# Fitting a nanobody to a tail assembly chaperone

How does a binder grip a surface where acidic side chains lie beside aromatic rings and exposed backbone? Each polar group it covers gives up water and needs a new partner, while each nonpolar patch needs a matching shape. This site on a tail assembly chaperone poses that problem to a nanobody (VHH).

Target sequence: MEDREFFDLLYQQWSKTTGAQDTYWMPEEDESFPGLFSIIAVGKDDSRKPVASFLKEEDADFITAMHGCLADLTRKLNEALDEADRADYDRDSRECRLAELELENAELRRQLNPEGTK

Starting nanobody: QVQLVESGGGLVQPGGSLRLSCAASGFILGFFPMTWVRQAPGKGPEWIAVIAGGGIFDRTDSTKGRFTISRDNAKNTLYLQMTSLKPEDTALYYCAKLSGVRGGGYFRYRGPGTQVTVSS

Computed backbone of the complex, before any changes:
């Protein structure tokens, strides 16, 4: 699987989650079970859809964080791949130009010093 | 430990502008839904807007179009750009990392706030 395809499939899985594009996920401490947390998807209309329950705070925070940043993360990864491709192309182009210049330099030196070329 | 520290408040004339800042430490601000809340004397807290990975969610109609929430993840800082300020905007403004109690908009992690006063 190509890296770009893997990142696109990861985004697709994210896009299927509860309210991925029109809510934010928020951790919420349970009133009946202190120290345990739920994750709620909250929409613009103040709608609330349950996502998960009975999590410790750190797990709720991590899930919320990963979900909240996934769209940006996959975009940034694809941009980094694009930048790497450009850098590879630029490096190959400079190496080709250096080889051309080295050949031209050698030819010009041969023209200036014909006895040395024997 | 989670810390939020607001700055940029002050006295401004009606029609003026201010930019509030909220510096976060102890967590990566860009990973979580963040909000600005204001509280005027004698009134309950008013939830202005939320910024999250899915975009911006305005919560108060009277500030919509005048106040813009944004963030700079490299500086771990949340912003509220306030324009066309009115005396009714006079309040203590604080930022919060959203974490609620079931059935409410409880702001578990918040800063001490910065005062904005709009008067002639």

All structures here are predicted, and every shift in binding is computed from them rather than measured. Each design is built on the baseline, the best design so far, and compared with it. Residues belong to the binder unless marked as the target's, and numbering runs sequentially along each chain, not by an antibody scheme. CDR1, CDR2 and CDR3 are the nanobody's binding loops.

## Design 1

Problem. Arg108 in CDR3 forms salt bridges with target Glu29 and Glu57. How does Arg108Thr alter the way the binder recognises the target?

Solution. Predicted recognition worsens, and the baseline stays. No reliable binding geometry emerges, but a short, neutral threonine presumably cannot replace a long cation reaching toward the glutamates.

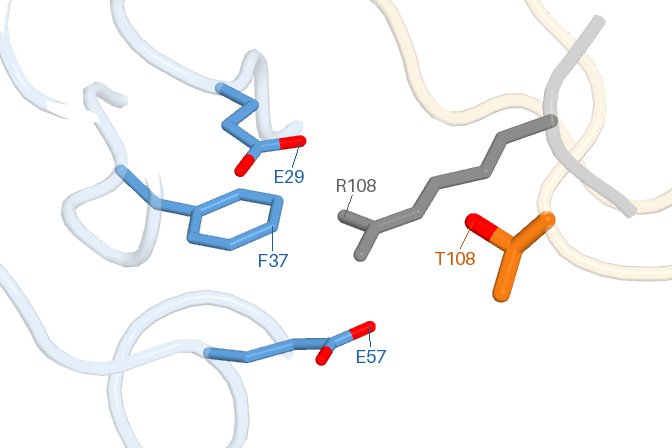
Arg108Thr near target Glu29, Phe37 and Glu57, with the old side chain gray, the new one orange and target residues blue. Here and below, any dashes link polar atoms that lie close in one sampled model; the text follows the consensus of the predictions, so the two can differ.

## Design 2

Problem. Phe31 in CDR1 rests on target Ala65, and Phe57 in CDR2 lies against target Asp22, Thr23, Tyr24 and Lys44. Should we expect Phe31Arg with Phe57Tyr to leave binding intact, or alter it?

Solution. They alter predicted binding, much for the worse, and are dropped. The binder cannot be placed with confidence. Burying a charge at 31 or a hydroxyl at 57 could each be costly.

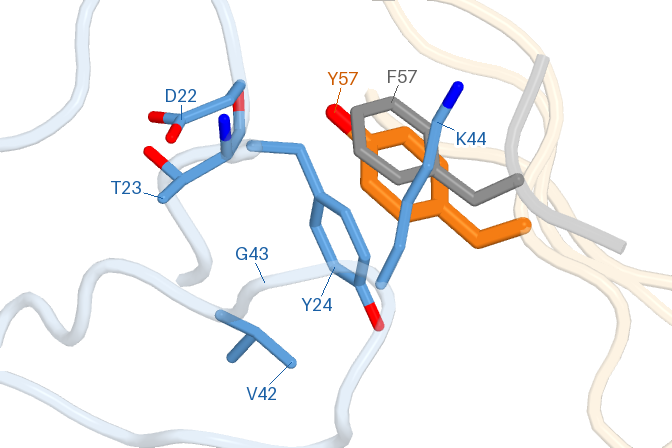
Phe57Tyr among target Asp22, Thr23, Tyr24 and Lys44.

## Design 3

Problem. Phe32 in CDR1 touches target Asp61 and Ala65, while Leu98 in CDR3 sits against target Tyr24 and Met26. Does the variant with Phe32His and Leu98Met outperform the baseline at binding?

Solution. No, they are predicted to perform alike, so the baseline stands. Methionine keeps leucine's partners, whereas histidine only grazes target Asp61. Position 98 seems to accept another flexible, nonpolar side chain of similar size.

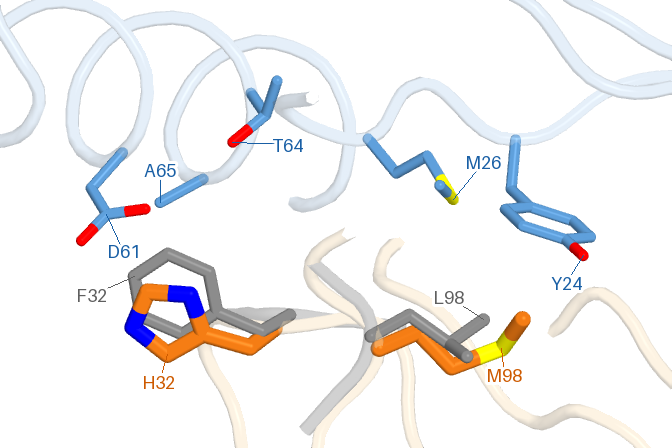
Leu98Met and Phe32His with target Tyr24, Met26, Asp61 and Ala65.

## Design 4

Problem. Gly54 in CDR2 makes no lasting contact with the target. Should Gly54Ser be avoided?

Solution. No, it boosts predicted binding and enters the baseline. Ser54 hydrogen-bonds to the backbone of target Thr23, and Phe57 gains contact with target Gly43. The small polar side chain probably helps by anchoring the loop without crowding it.

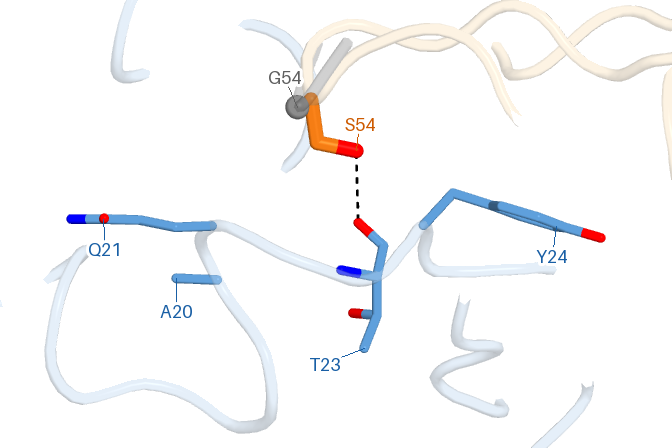
Gly54Ser beside target Ala20, Gln21, Thr23 and Tyr24.

## Design 5

Problem. Phe31 meets target Ala65, and Phe57 now covers target Asp22, Thr23, Tyr24, Gly43 and Lys44. Determine whether binding rises after Phe31Tyr and Phe57Ile.

Solution. No, computed binding falls sharply, and both phenylalanines stay. There is no trustworthy structure to inspect. As in design 2, at least one phenyl ring appears hard to replace, though the paired changes cannot show which.

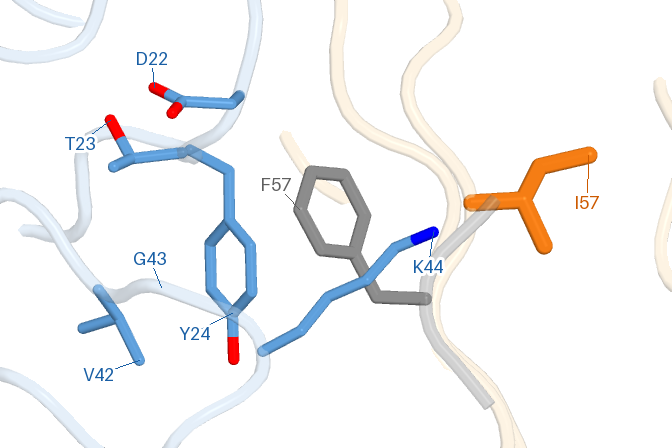
Phe57Ile among target Asp22, Thr23, Tyr24, Gly43 and Lys44.

## Design 6

Problem. In this baseline, Arg102 in CDR3 has no steady partner, while Arg108 pairs with target Glu29 and Glu57. How do Arg102Glu and Arg108His alter recognition?

Solution. Modelled recognition worsens, so neither is kept. Glu102 makes a backbone-to-backbone hydrogen bond with target Glu29 but brings its negative charge near target Asp30. His108 hydrogen-bonds to target Glu57 in place of the salt bridges. Both changes make the loop less positive, which likely suits this acidic patch poorly.

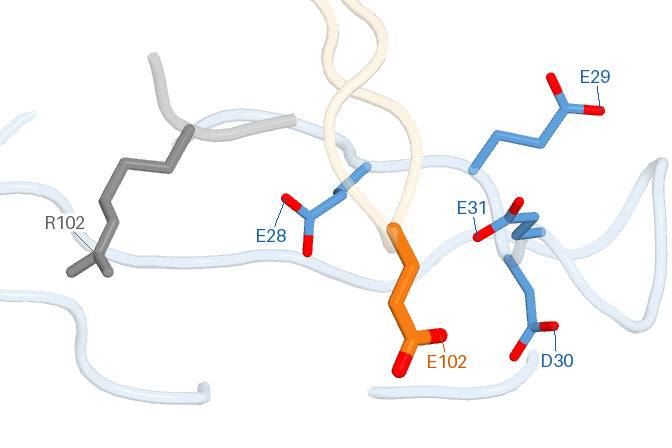
Arg102Glu near target Glu28, Glu29, Asp30 and Glu31, with the old binder laid onto the new pose.

## Design 7

Problem. Ala52 in CDR2 leans on target Tyr24, and Ser99 in CDR3 brushes target Met26, Pro27 and Phe37. Should we expect Ala52Ser with Ser99Val to leave binding intact, or alter it?

Solution. They leave predicted binding about intact and are not adopted. Val99 settles against target Phe37, while Ser52 hardly reaches target Tyr24. A small nonpolar gain may offset a small loss, or neither may matter much.

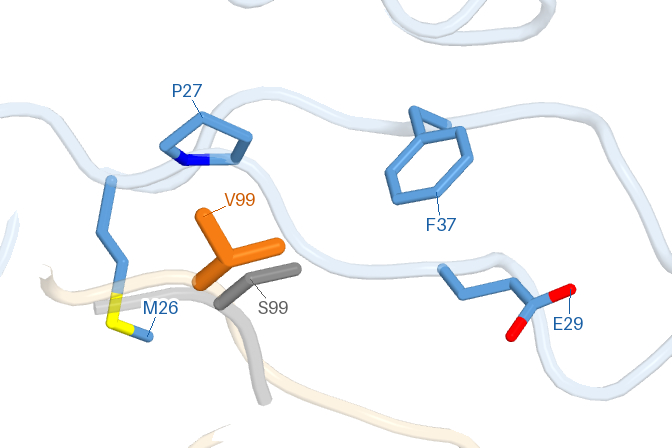
Ser99Val beside target Met26, Pro27, Glu29 and Phe37.

## Design 8

Problem. Gly55 in CDR2 has no consistent contact, and Gly100 in CDR3 shares a backbone hydrogen bond with target Pro27. Does the variant with Gly55Arg and Gly100Ser outperform the baseline?

Solution. Yes, it is predicted to bind far better and becomes the baseline. Arg55 lies against target Trp14 and hydrogen-bonds to the backbone of target Ala20 and Thr23. Ser100 contacts target Phe37 and hydrogen-bonds to target Glu57.

The whole binder also shifts. Phe31 gains target Phe62 and Met66, and Pro33 moves from target Tyr24 to target Ala65. Ser54 releases target Thr23, and Phe57 leaves target Asp22. Arginine's flat, charged tip suits both aromatic rings and backbone carbonyls, so it plausibly helps, but this design cannot assign the credit to either change.

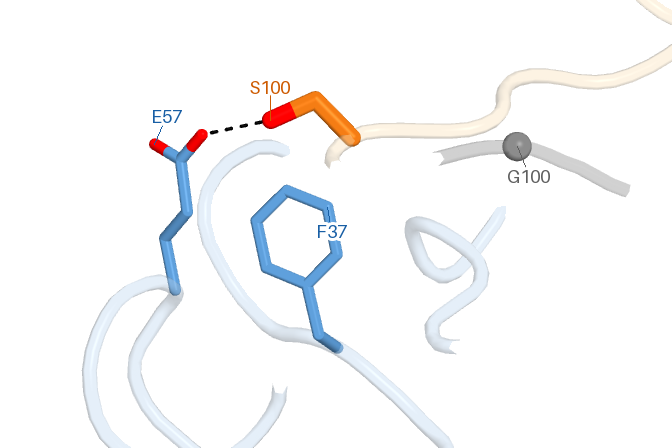
Gly100Ser beside target Phe37 and Glu57, with the old binder laid onto the new pose.

## Design 9

Problem. Arg59 in CDR2 rests on and hydrogen-bonds to target Tyr24, and forms a salt bridge with target Asp46. Ser99 now touches target Asp61. Should Arg59Trp with Ser99Tyr be avoided?

Solution. Yes, predicted binding drops steeply, and the baseline holds. Trp59 contacts target Tyr24, Gly43 and Lys44, and Tyr99 meets target Glu29 and Phe37. Among other rearrangements, Lys97 gains a salt bridge with target Asp61 and framework Trp47 loses target Met26. The new packing probably fails to repay the loss of arginine's polar bonds, though bulk at 99 may also hurt.

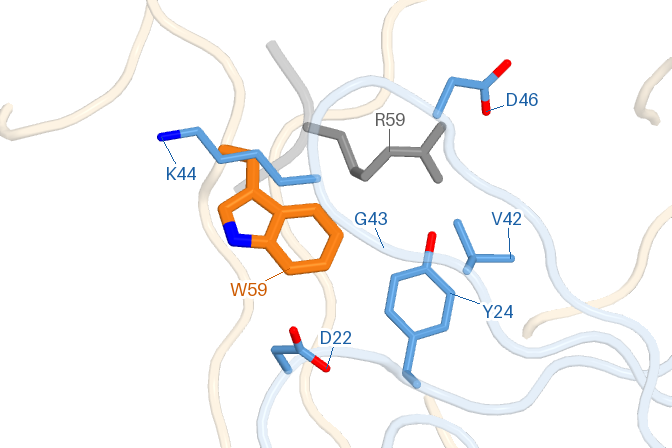
Arg59Trp among target Tyr24, Gly43, Lys44 and Asp46.

## Design 10

Problem. Arg108 now forms a salt bridge with target Glu57 alone. Determine whether binding rises after Arg108Lys.

Solution. No, computed binding stays roughly flat, and arginine remains. Lysine preserves the salt bridge, suggesting that positive charge is what counts here. Nearby, Ser100 trades its hydrogen bond with target Glu57 for a backbone bond with target Pro27, and Val101 loses its backbone bonds to the target, with little net effect.

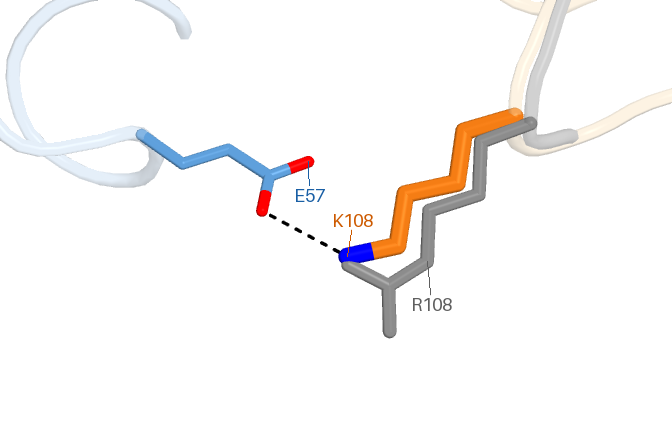
Arg108Lys beside target Glu57.

## Design 11

Problem. Pro33 in CDR1 sits on target Ala65. Val101 in CDR3 touches target Met26 and pairs its backbone with that of target Pro27 and Glu29. How do Pro33Trp and Val101Arg alter recognition?

Solution. Predicted recognition worsens, and both changes are set aside. Trp33 reaches target Tyr24 and Gly68 and hydrogen-bonds to the backbone of target Thr64. Arg101 gains a salt bridge with target Glu29, but the backbone pairing disappears, as does the hydrogen bond from Ser100 to target Glu57. Those losses, or the bulk at 33, may outweigh the new contacts.

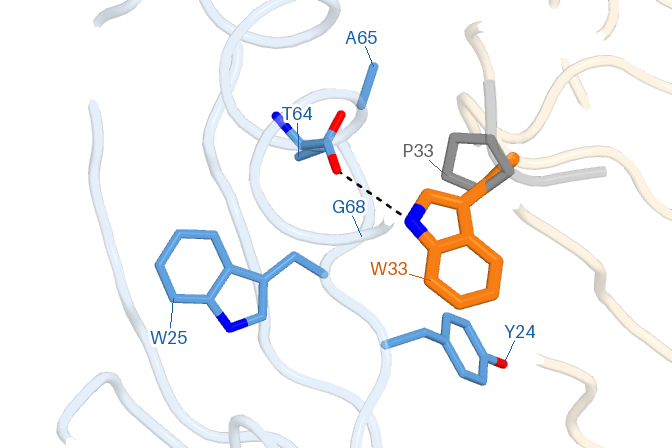
Pro33Trp among target Tyr24, Thr64, Ala65 and Gly68.

## Design 12

Problem. Ser100 contacts target Phe37 and hydrogen-bonds to target Glu57, while Gly103, also in CDR3, has no stable partner. Should we expect Ser100Gly with Gly103Pro to leave binding intact, or alter it?

Solution. They alter modelled binding for the better, giving a new baseline. Gly100 only skims the target, but Pro103 fits against target Glu29 and Glu31. Val101 loses its backbone bond to target Pro27. Proline may both add packing and stiffen the loop, although its effect is not isolated. Since Ser100 is dispensable here, Arg55 looks the likelier source of the gain in design 8.

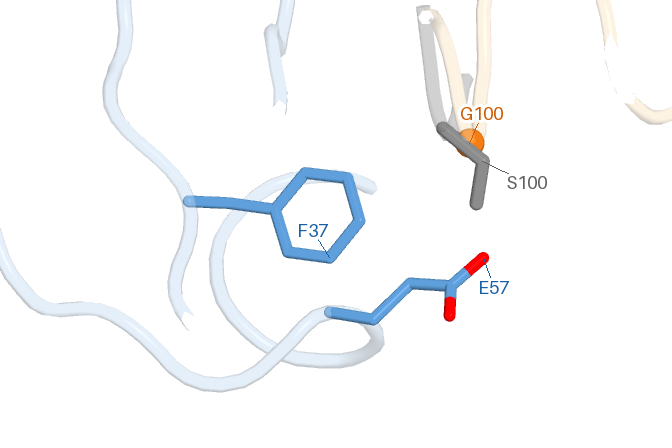
Ser100Gly beside target Phe37 and Glu57.

## Design 13

Problem. Phe31 nestles against target Phe62, Ala65 and Met66, and Ser54 now hydrogen-bonds to target Asp72 through both backbone and side chain. Does the variant with Phe31Met and Ser54Asn outperform the baseline?

Solution. No, it is predicted to underperform and is discarded. Met31 just grazes target Ala65, and Asn54 touches target Asp72 without hydrogen bonding. Either the poorly covered nonpolar patch or the missing bonds could explain the decline.

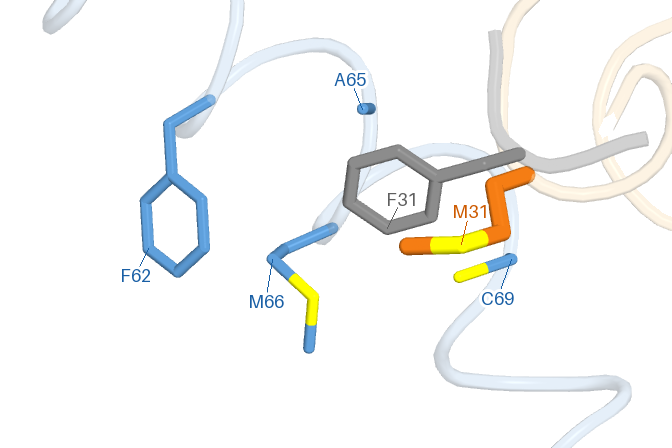
Phe31Met near target Phe62, Ala65, Met66 and Cys69.

## Design 14

Problem. Ala52 lightly contacts target Tyr24 and Gly68, and Arg108 pairs with target Glu57. Should Ala52Gln with Arg108Tyr be avoided?

Solution. Yes, computed binding drops greatly, leaving the baseline in place. Gln52 presses on target Gly68, and Tyr108 finds no steady partner. Elsewhere, Phe31 loses target Phe62, Arg55 leaves target Trp14, and Arg59 stops packing against target Tyr24. The lost salt bridge probably hurts, and the larger glutamine may push its neighbours out of position.

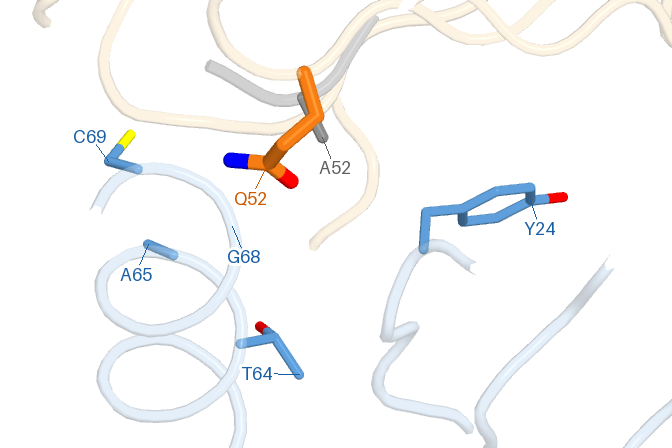
Ala52Gln among target Tyr24, Thr64, Ala65 and Gly68.

## Design 15

Problem. Phe32 rests on target Ala65, and Arg108 forms its salt bridge with target Glu57. Determine whether binding rises after Phe32Tyr and Arg108Lys.

Solution. No, predicted binding stays about level, and the baseline is retained. Tyr32 and Lys108 keep the same partners, apparently because the ring and the charge both survive. This agrees with design 10.

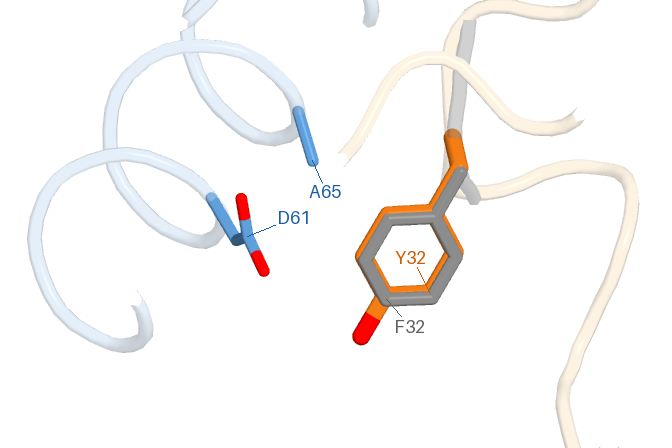
Phe32Tyr beside target Asp61 and Ala65.

## Design 16

Problem. Arg55 lies on target Trp14 and hydrogen-bonds to the backbone of target Ala20, while Ser99 touches target Asp61. How do Arg55Leu and Ser99Thr alter recognition?

Solution. Modelled recognition worsens, so neither carries forward. Leu55 merely brushes target Gln21, Asp22 and Thr23, whereas Thr99 keeps target Asp61 and adds target Pro27. Phe32, Pro33 and Ala52 gain some packing, but Phe31 leaves target Phe62, Ala65 and Met66. Losing arginine is the likelier cause, since leucine lacks its reach and its hydrogen-bonding tip.

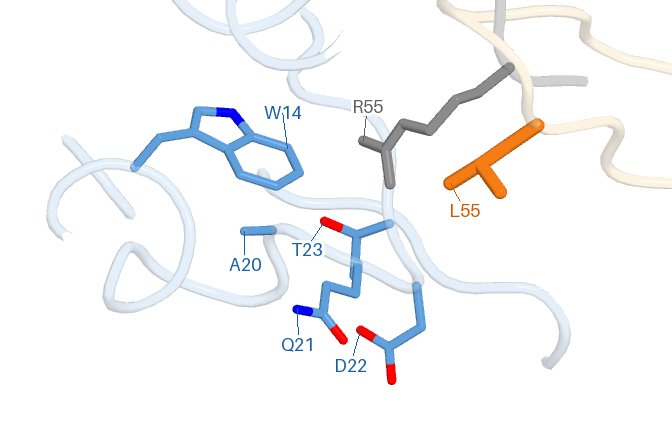
Arg55Leu near target Trp14, Ala20, Gln21, Asp22 and Thr23.

## Design 17

Problem. Pro33 sits against target Ala65. Should we expect Pro33Arg to leave binding intact, or alter it?

Solution. It alters predicted binding for the worse, and proline stays. Arg33 contacts target Tyr24 and hydrogen-bonds to target Thr64 and the backbone of target Trp25, while Arg59 loses its packing on target Tyr24. The contacts alone do not explain the decline. Together with design 11, it suggests that this position prefers compact proline to a large side chain.

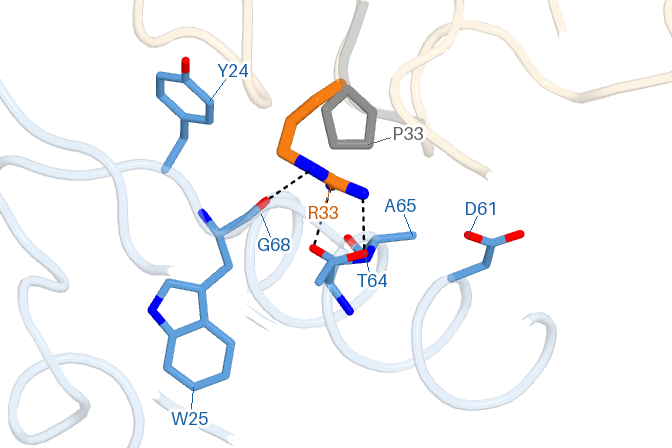
Pro33Arg among target Tyr24, Trp25, Thr64 and Ala65.

## Design 18

Problem. Arg55 engages target Trp14 and the backbone of target Ala20, and Arg102 now forms a salt bridge with target Glu29. Does the variant with Arg55Met and Arg102Tyr outperform the baseline?

Solution. No, its predicted binding is far weaker, and the baseline stands. Met55 touches target Gln21, and Tyr102 lies against target Glu29 with no charge to offer. Phe31 again leaves its nonpolar patch, as in design 16, suggesting that Arg55 helps seat CDR1. The lost salt bridge may add to the cost.

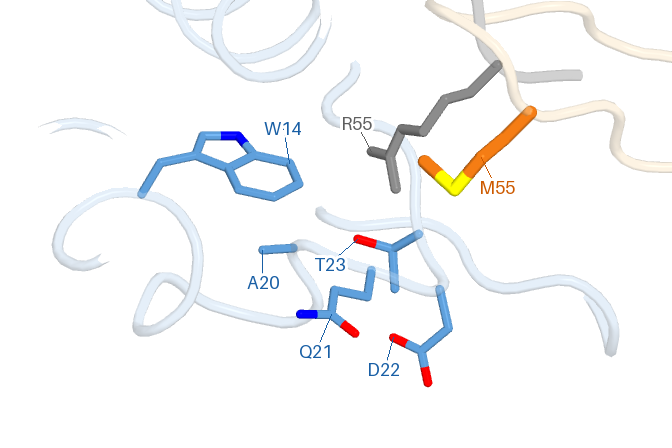
Arg55Met near target Trp14, Ala20 and Gln21.

## What this target wants

The best design overall is design 12, which is predicted to bind far better than the start and has a confidently modelled interface. It carries Gly54Ser, Gly55Arg and Gly103Pro, with position 100 back at glycine.

Final nanobody: QVQLVESGGGLVQPGGSLRLSCAASGFILGFFPMTWVRQAPGKGPEWIAVIAGSRIFDRTDSTKGRFTISRDNAKNTLYLQMTSLKPEDTALYYCAKLSGVRPGGYFRYRGPGTQVTVSS

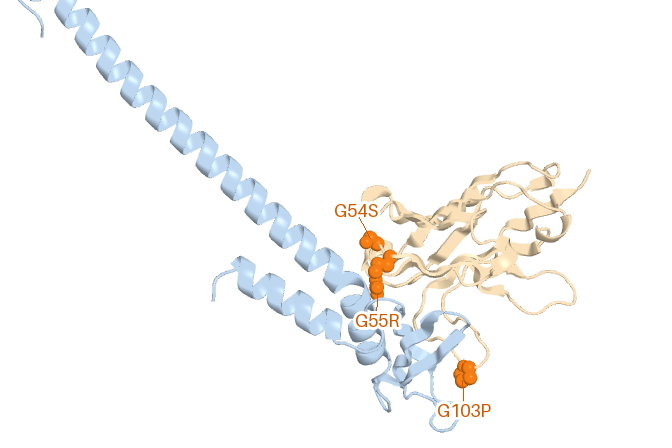
The whole final complex, with the target pale blue, the binder pale orange and the side chains that differ from the start as orange spheres.

The predictions favor positive side chains facing the target's acids: Arg59 at target Asp46, Arg102 at target Glu29, and arginine or lysine at 108 for target Glu57. They also favor nonpolar cover, with Phe31 on target Phe62, Ala65 and Met66, and with Trp47, Val50, Phe57 and leucine or methionine at 98 around target Tyr24 and Met26.

In CDR2, the favored residues are a small hydrogen-bonding serine at 54 and an arginine at 55 that reaches target Trp14 and nearby backbone. In CDR3, Val101 pairs with the backbone of target Glu29, and proline suits 103. Positions 32 and 99 appear to tolerate modest changes.

The predictions argue against removing the charge at 108 or placing a large residue at 33. Less firmly, because the evidence comes from paired changes, they disfavor replacing the other interface arginines or the phenylalanines at 31 and 57, adding bulk at 52, and putting an acid at 102. New contacts appear to help most when they add to this network without displacing its anchors.